Antibody variants against a small auxin-up RNA protein

A phenylalanine in a loop of the target, just beyond an acidic stretch of helix, meets a cluster of heavy-chain side chains in the starting model. The target is a small auxin-up RNA protein from Pentapetalae, and the binder is an antibody Fv. All structures and changes in binding here come from computation, with nothing measured.

Target sequence: MPKKVEFEGRKIAPRGHFVVYVGIEMKRFVVPLSFLKNPLFRQLLDKAAEEYGFDNTTRITLPCDEATFHSLIAILSK

Starting design: VH: EVQLVQSGAEVKKPGESLKISCKGSGYTDTSFYIGWVRQMPGKGLEWMGIILLSRGHTRYSPSFQGQVTISADKSITTAYLQWSSLKASDTAMYYCARAEGPFFSPFDHWGQGTLVTVSS VL: DIVMTQTPLSSPVTLGQPASISCRSSQSLLNIFEINKLYWLQQRPGQPPRLLIYEASNRASGVPDRFSGSGAGTDFTLKISRVEAEDVGVYYCMQNLNGLVTFGGGTKVEIK

This is the structural model for those sequences.
């Protein structure tokens, strides 16, 4: 995965990427925009919107644990 | 084939309460957002607020916060717009529109409008 | 609030001729997914609004290909390549960057 450039904290993701936060510890992940093409990932974003409402549009928090997220990433990365 | 059918036109006096409705059909899924838009006579469109039918989450335009109440009854796939005390300046056409998706889609289905006339 | 400024306010056009409508936003409409959250609506006389263009450049279902949207960031354009009588009405740009929707003031297209 492309490494984020974190010059001044958590604001900067490489072009073509975005940031999500996962699990109770709110771990930060940088993921490629290509994930938006995958129905499983879109379903997870839908669940995030339903769980966290309208405030989850600029900082995306996902309603899954880290283990589930890693499994999804493995599938999406082949 | 989502359709949005709004309640009929209303003629009211200042100070009266009013609740108008927007009922969706083709509604096996309540994960939809319904927004309300005002159009005063001869004027443009103004966004009032939005509700997620499944959870009841609402968000209001700052201009309408505290001026109206948006609510829903998901069992009949219906959203509501309500005033506790109407003013003459509330005279307008009110549209509901549906969006879907986690990142707020465009208003792709619109109701026919409800004309509200408030005059003494 | 994000301010949406449309020009012109009125666009009288001879049948079969092109029309072009500009929309400018007070800030970039590009979201974290690199999608421009800019939309165009058409309101024919006596009718509710209808979606024409979503995400700056995509035609909604059933919209004729004489309608096209372009632009990015803060500057957007709606073009009608050949205006027909049924195109008379008011056109609005709309932004939904973060769920606080705002509309442009509208552009009236009419036949001269």
């Amino acid at each position: 995965m492309p490494k984020k450039v974190e010059f001044e904290g958590r604001k900067i993701a490489p072009r073509g990427h975005f940031v999500v936060y996962v699990g109770i510890e709110m771990k930060r992940f940088v993921v490629p925009l290509s994930f938006l093409k995958n129905p499983l990932f879109r379903q997870l974003l839908d669940k995030a919107a339903e769980e966290y409402g309208f405030d989850n549009t600029t900082r995306i928090t996902l309603p899954c644990d880290e283990a589930t997220f890693h499994s999804l990433i493995a599938i999406l990365s082949k | 084939e989502v359709q949005l059918v709004q309640s009929g036109a209303e003629v009211k006096k200042p100070g009266e309460s009013l609740k108008i409705s927007c009922k969706g059909s083709g509604y096996t899924d309540t994960s939809f957002y319904i927004g309300w838009v005002r159009q005063m006579p001869g004027k443009g469109l103004e966004w009032m607020g939005i509700i997620l039918l499944s959870r009841g989450h609402t968000r209001y335009s700052p201009s309408f916060q505290g001026q109206v109440t948006i609510s829903a009854d998901k069992s009949i796939t219906t959203a509501y717009l309500q005033w506790s005390s109407l003013k003459a300046s509330d005279t307008a056409m009110y549209y509901c529109a549906r969006a879907e998706g986690p990142f707020f889609s465009p208003f792709d289905h619109w109701g026919q409008g409800t004309l509200v006339t408030v005059s003494s | 609030d994000i301010v949406m400024t449309q020009t012109p306010l009125s666009s009288p056009v001879t049948l079969g001729q092109p029309a072009s409508i500009s929309c400018r936003s007070s800030q970039s409409l590009l979201n974290i997914f690199e999608i421009n959250k800019l939309y165009w609506l058409q309101q024919r006389p006596g009718q509710p609004p209808r979606l024409l263009i979503y995400e700056a450049s995509n035609r909604a279902s059933g919209v004729p290909d004489r309608f096209s949207g372009s632009g990015a960031g803060t500057d957007f354009t709606l073009k009608i390549s050949r205006v027909e009588a049924e195109d008379v009405g008011v056109y609005y740009c709309m932004q939904n960057l973060n769920g606080l929707v705002t509309f442009g003031g509208g552009t009236k297209v009419e036949i001269k």

Binder residues are marked VH or VL, and numbering runs sequentially along each chain.

Round 1 makes VL Phe33Leu in CDR-L1, where the ring rests against target Phe18, Leu33 and Leu36. Predicted affinity decreases. The variant cannot be placed reliably, but leucine is probably too small to cover this hydrophobic patch. The start remains the working design.

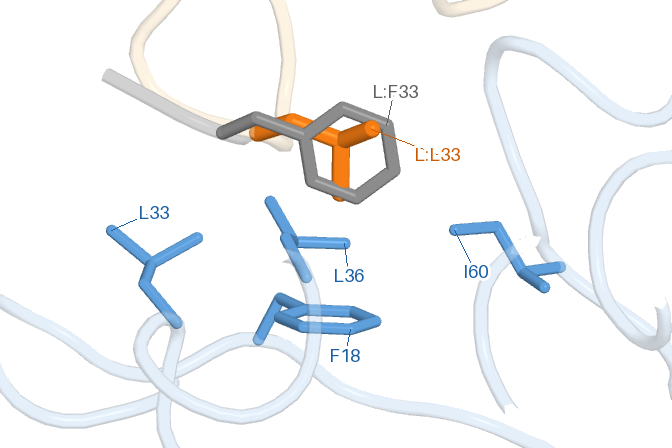
VL Phe33Leu, with the old side chain gray, the new one orange, and target Phe18, Leu33, Leu36 and Ile60 blue. Each close-up shows one of several predicted models, with close polar atoms joined by dashes; some don't hold up in repeat predictions, and the text doesn't count them.

Round 2 tries VL Asn98His in CDR-L3, replacing a residue that only grazes target Thr57 and Thr58. The predicted effect is neutral. Histidine settles against target Thr58, apparently too peripheral a contact to matter, and asparagine stays.

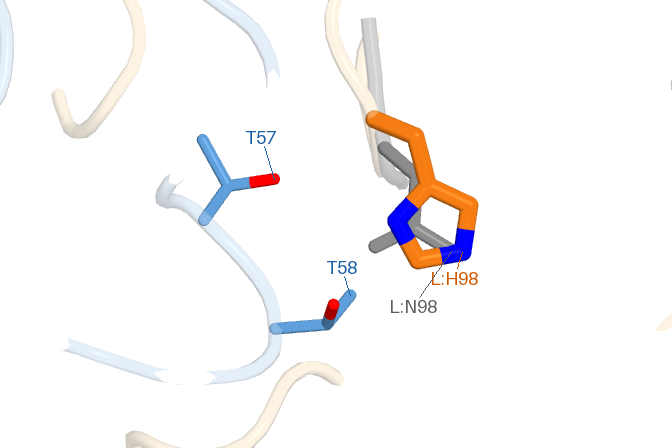
VL Asn98His beside target Thr57 and Thr58.

Round 3 returns to the ring on target Phe18, Leu33 and Leu36 with VL Phe33Tyr. This variant scores far below the working design and is dropped. No dependable pose emerges, though the added hydroxyl may have to shed water without finding a hydrogen-bond partner among these nonpolar side chains.

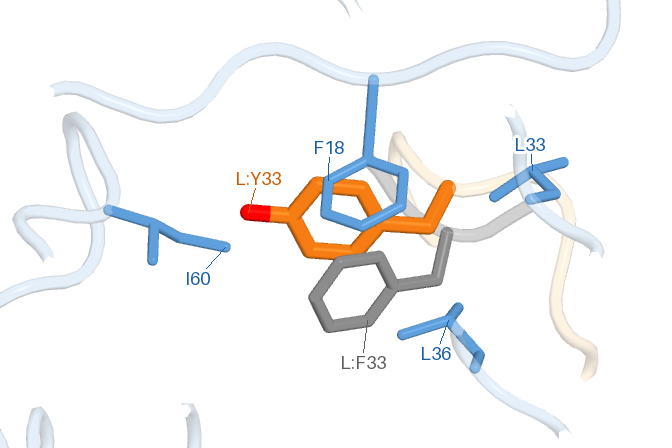
VL Phe33Tyr with target Phe18, Leu33, Leu36 and Ile60.

Round 4 introduces VH Gly101Arg in CDR-H3, where glycine has no consistent contact with the target. Predicted affinity is about unchanged, so glycine stays. Arginine lies against target Asp46 and forms a salt bridge with it, but the cost of desolvating and ordering a long charged side chain may cancel the benefit.

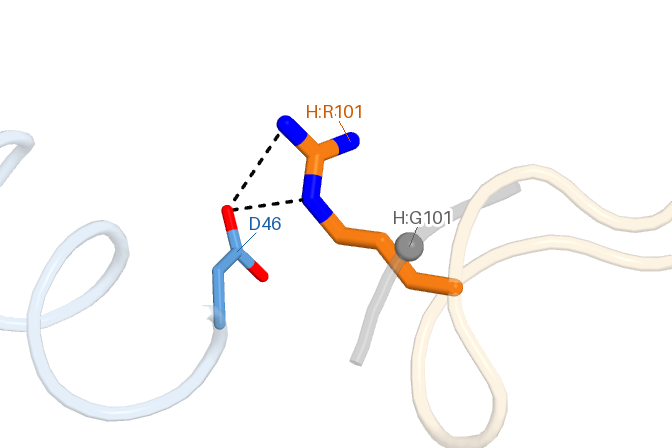
VH Gly101Arg beside target Asp46.

In round 5, VH Arg59Glu reverses the charge of a CDR-H2 residue that leans on target Phe54. The predicted effect is negative, and the substitution is set aside. The bound arrangement is uncertain. Glutamate may offer the ring less surface, and its charge could be unwelcome near target Asp55.

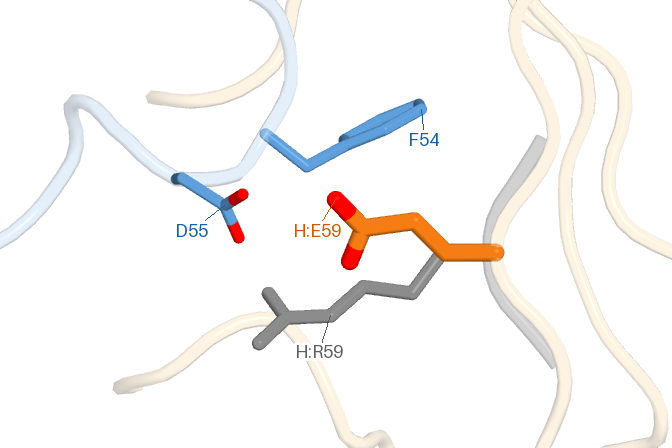
VH Arg59Glu, overlaid on the earlier design's pose, with target Phe54 and Asp55.

Round 6 makes VL Glu34Asp in CDR-L1. The glutamate hydrogen-bonds to the backbone of target Gly16 and touches target Leu33. The substitution is expected to reduce affinity and is not kept. There is no trustworthy pose to inspect, but with charge conserved, the likely problem is that aspartate falls short of the backbone.

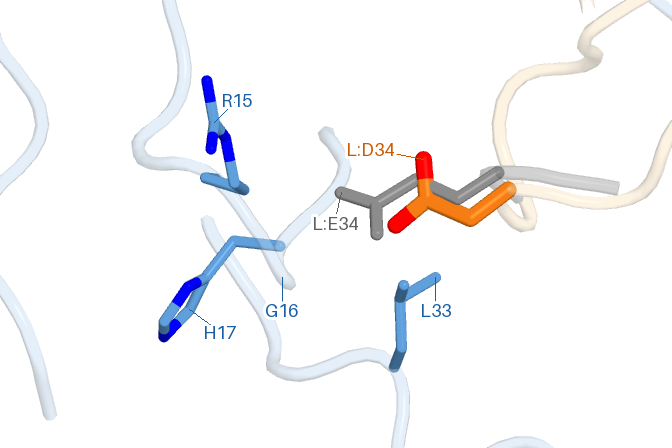
VL Glu34Asp, overlaid on the earlier design's pose, with target Arg15, Gly16, His17 and Leu33.

Round 7 tests VH Gly101Ser, again replacing the glycine that lacks a steady partner. Predicted affinity increases, and this becomes the working design. Serine hydrogen-bonds to target Asp46, while VL Phe33 gains contact with target Leu45. Compared with arginine, a short hydroxyl side chain plausibly engages the aspartate with less loss of freedom.

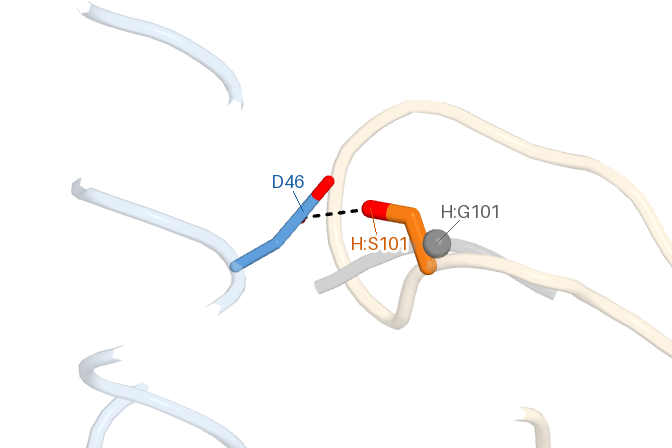
VH Gly101Ser beside target Asp46.

Round 8 applies VH Ser31Gly to a CDR-H1 serine that hydrogen-bonds to target Glu50. The variant scores about level with the working design and is not adopted. Glycine makes no lasting contact, which suggests that the bond is worth little, perhaps because water can replace it.

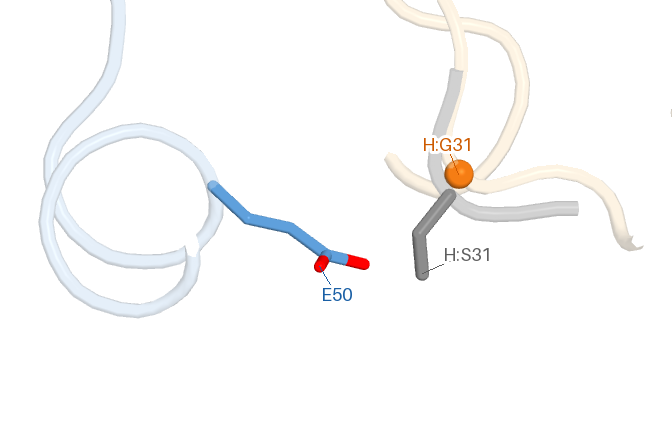
VH Ser31Gly beside target Glu50.

Round 9 makes VH Asp29Ser, at a CDR-H1 position without a regular target contact. No appreciable change in affinity is predicted. Serine finds no partner either, so the position seems to lie outside the interface, and aspartate remains.

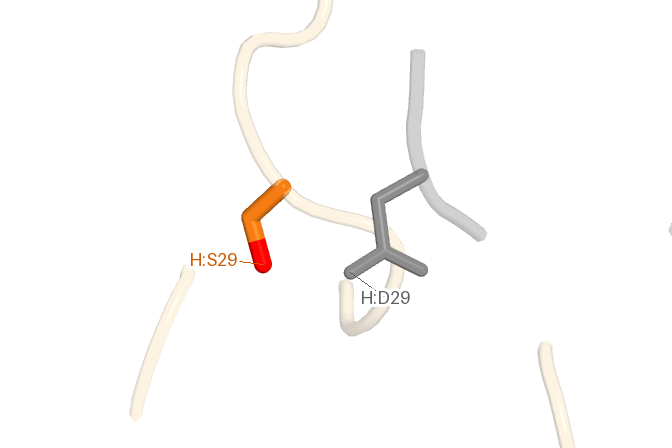
VH Asp29Ser, with the old binder overlaid on the new pose and no target residue close enough to draw.

Round 10 brings in VL Ile32Gln in CDR-L1, where isoleucine sits against target Ile60. The result is a better predicted binder and is carried forward. Glutamine hydrogen-bonds to the backbone of target Thr57, and VH Arg55 gains packing against target Glu51. The amide probably helps by satisfying an exposed polar group in the target loop, which isoleucine cannot do.

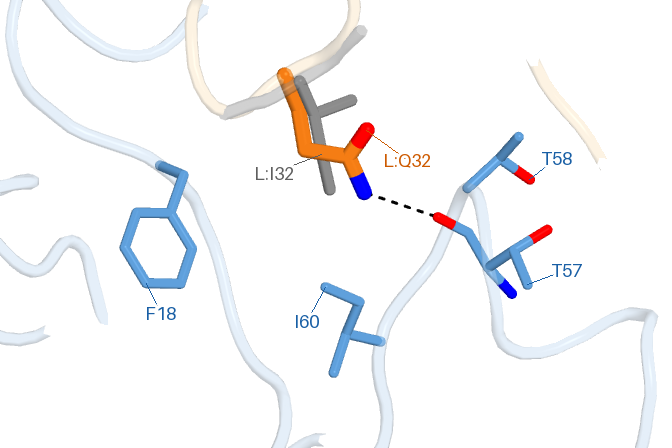
VL Ile32Gln with target Phe18, Thr57, Thr58 and Ile60.

Round 11 combines VH Thr58Arg and VH Ser101Tyr. The threonine just brushes target Phe54, and the serine holds the hydrogen bond to target Asp46. Predicted affinity decreases sharply, and neither substitution is kept. The complex cannot be modelled with confidence. Tyrosine might crowd the target helix, but the arginine is not tested alone and could equally be responsible.

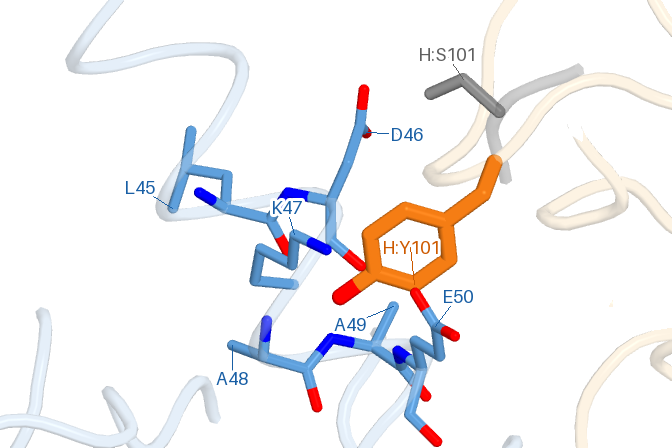
VH Ser101Tyr, overlaid on the earlier design's pose, with target Leu45 through Glu50.

Round 12 revisits the arginine alongside target Phe54 with VH Arg59Thr. The variant is a poorer predicted binder, so arginine stays. Threonine makes no stable contact, although VH Pro102 now reaches target Phe54. Since both a neutral and an acidic replacement fall behind, repulsion alone is an unlikely explanation, and arginine's long reach to the ring probably matters.

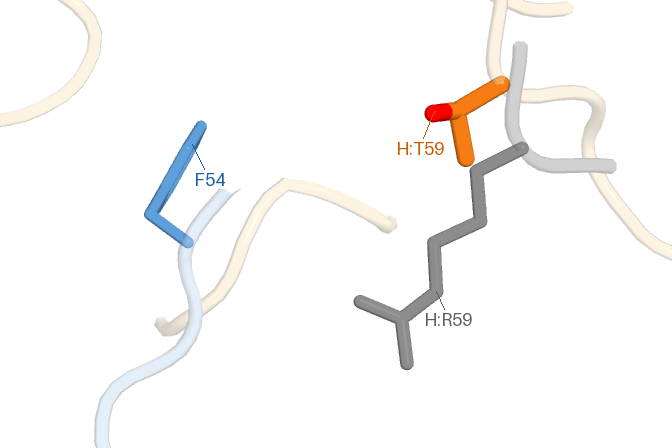
VH Arg59Thr beside target Phe54.

Round 13 pairs VH His57Arg in CDR-H2 with VH Pro102Leu in CDR-H3. The histidine lies against target Gly53 and Phe54, and the proline against target Ala49. Together the substitutions are expected to enhance affinity, and both enter the working design. Arginine keeps the histidine's contacts and adds hydrogen bonds to the backbone of target Glu50 and Glu51, near the helix end, where free carbonyls typically welcome a positive donor. Leucine spans target Ala49, Phe54 and Thr57. Meanwhile, VH Ser54 loses a hydrogen bond to target Glu50, and VH Arg55 stops packing against target Glu50 and Glu51. The gains appear to outweigh these losses, though neither substitution can be credited separately.

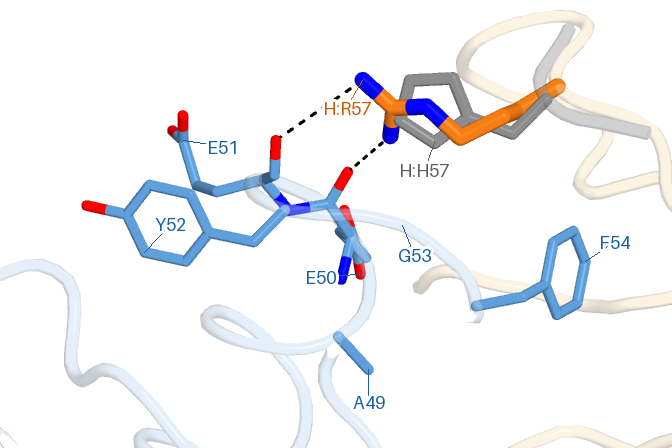
VH His57Arg with target Ala49 through Phe54.

Round 14 makes VH Tyr33Phe, removing the hydroxyl from a CDR-H1 ring that touches target Phe54. The predicted effect is negative, and tyrosine is retained. Phenylalanine still meets target Phe54, but VH Arg57 no longer does. The hydroxyl may help organize its neighbours, although the contacts do not show how.

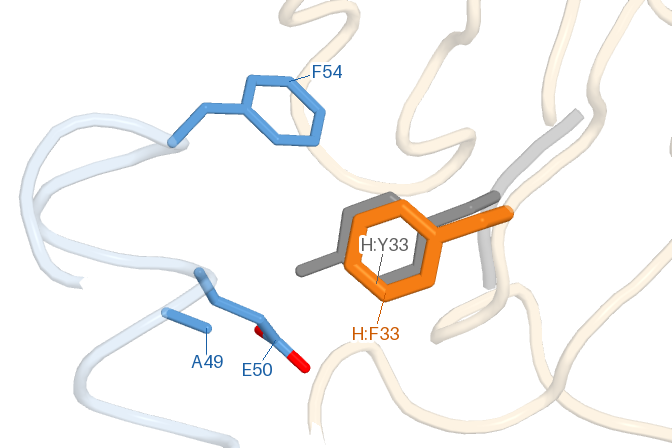
VH Tyr33Phe with target Ala49, Glu50 and Phe54.

Round 15 repeats VH Ser31Gly in the current working design, where serine only skims target Glu50. Predicted affinity holds roughly steady, and serine stays. Glycine again has no persistent contact, consistent with this side chain contributing little.

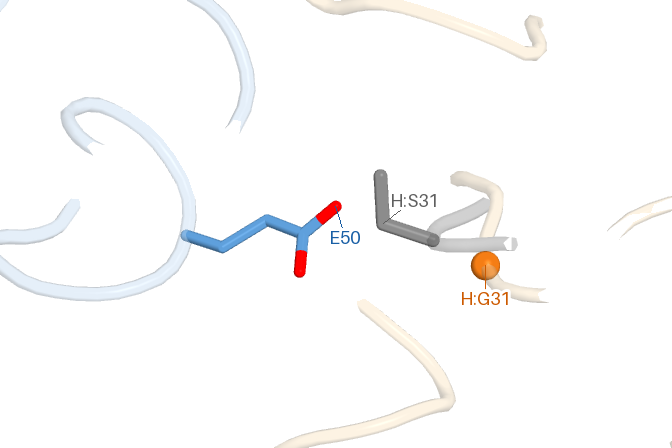
VH Ser31Gly near target Glu50.

The best design overall is the one from round 13, carrying VH His57Arg, VH Gly101Ser, VH Pro102Leu and VL Ile32Gln. It is a far better predicted binder than the start, and its interface is modelled with moderate confidence.

Final design: VH: EVQLVQSGAEVKKPGESLKISCKGSGYTDTSFYIGWVRQMPGKGLEWMGIILLSRGRTRYSPSFQGQVTISADKSITTAYLQWSSLKASDTAMYYCARAESLFFSPFDHWGQGTLVTVSS VL: DIVMTQTPLSSPVTLGQPASISCRSSQSLLNQFEINKLYWLQQRPGQPPRLLIYEASNRASGVPDRFSGSGAGTDFTLKISRVEAEDVGVYYCMQNLNGLVTFGGGTKVEIK

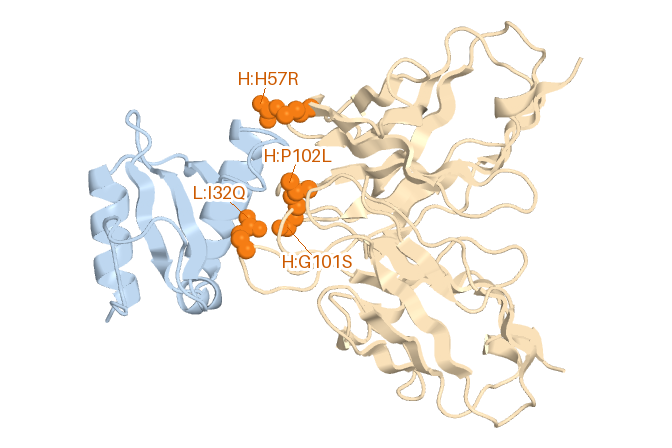
The whole final complex, with the target pale blue, the binder pale orange, and side chains that differ from the start as orange spheres.

Against this target, the predictions favor close cover of two hydrophobic areas. Target Phe54 is surrounded by VH Tyr33, Ile50, Arg57, Arg59 and Leu102, with tyrosine preferred over phenylalanine at VH 33 and arginine over the shorter residues tried at VH 59. The patch formed by target Phe18, Leu33, Leu36, Leu45 and Ile60 suits a plain aromatic ring at VL 33. VH Phe103 and Phe104 share that patch, though neither is varied here.

Around these areas, the predictions favor polar side chains long enough to reach the target backbone: glutamine at VL 32, glutamate at VL 34, and arginine at VH 57, whose benefit is seen only together with leucine at VH 102. A small hydrogen-bond donor at VH 101 suits target Asp46, while a salt bridge there brings no clear gain. The substitutions tried at VH 29, VH 31 and VL 98 matter little. The changes to avoid, on these predictions, are shrinking VL Phe33 or adding a hydroxyl to it, shortening VL Glu34 or VH Arg59, removing the hydroxyl of VH Tyr33, and combining arginine at VH 58 with tyrosine at VH 101.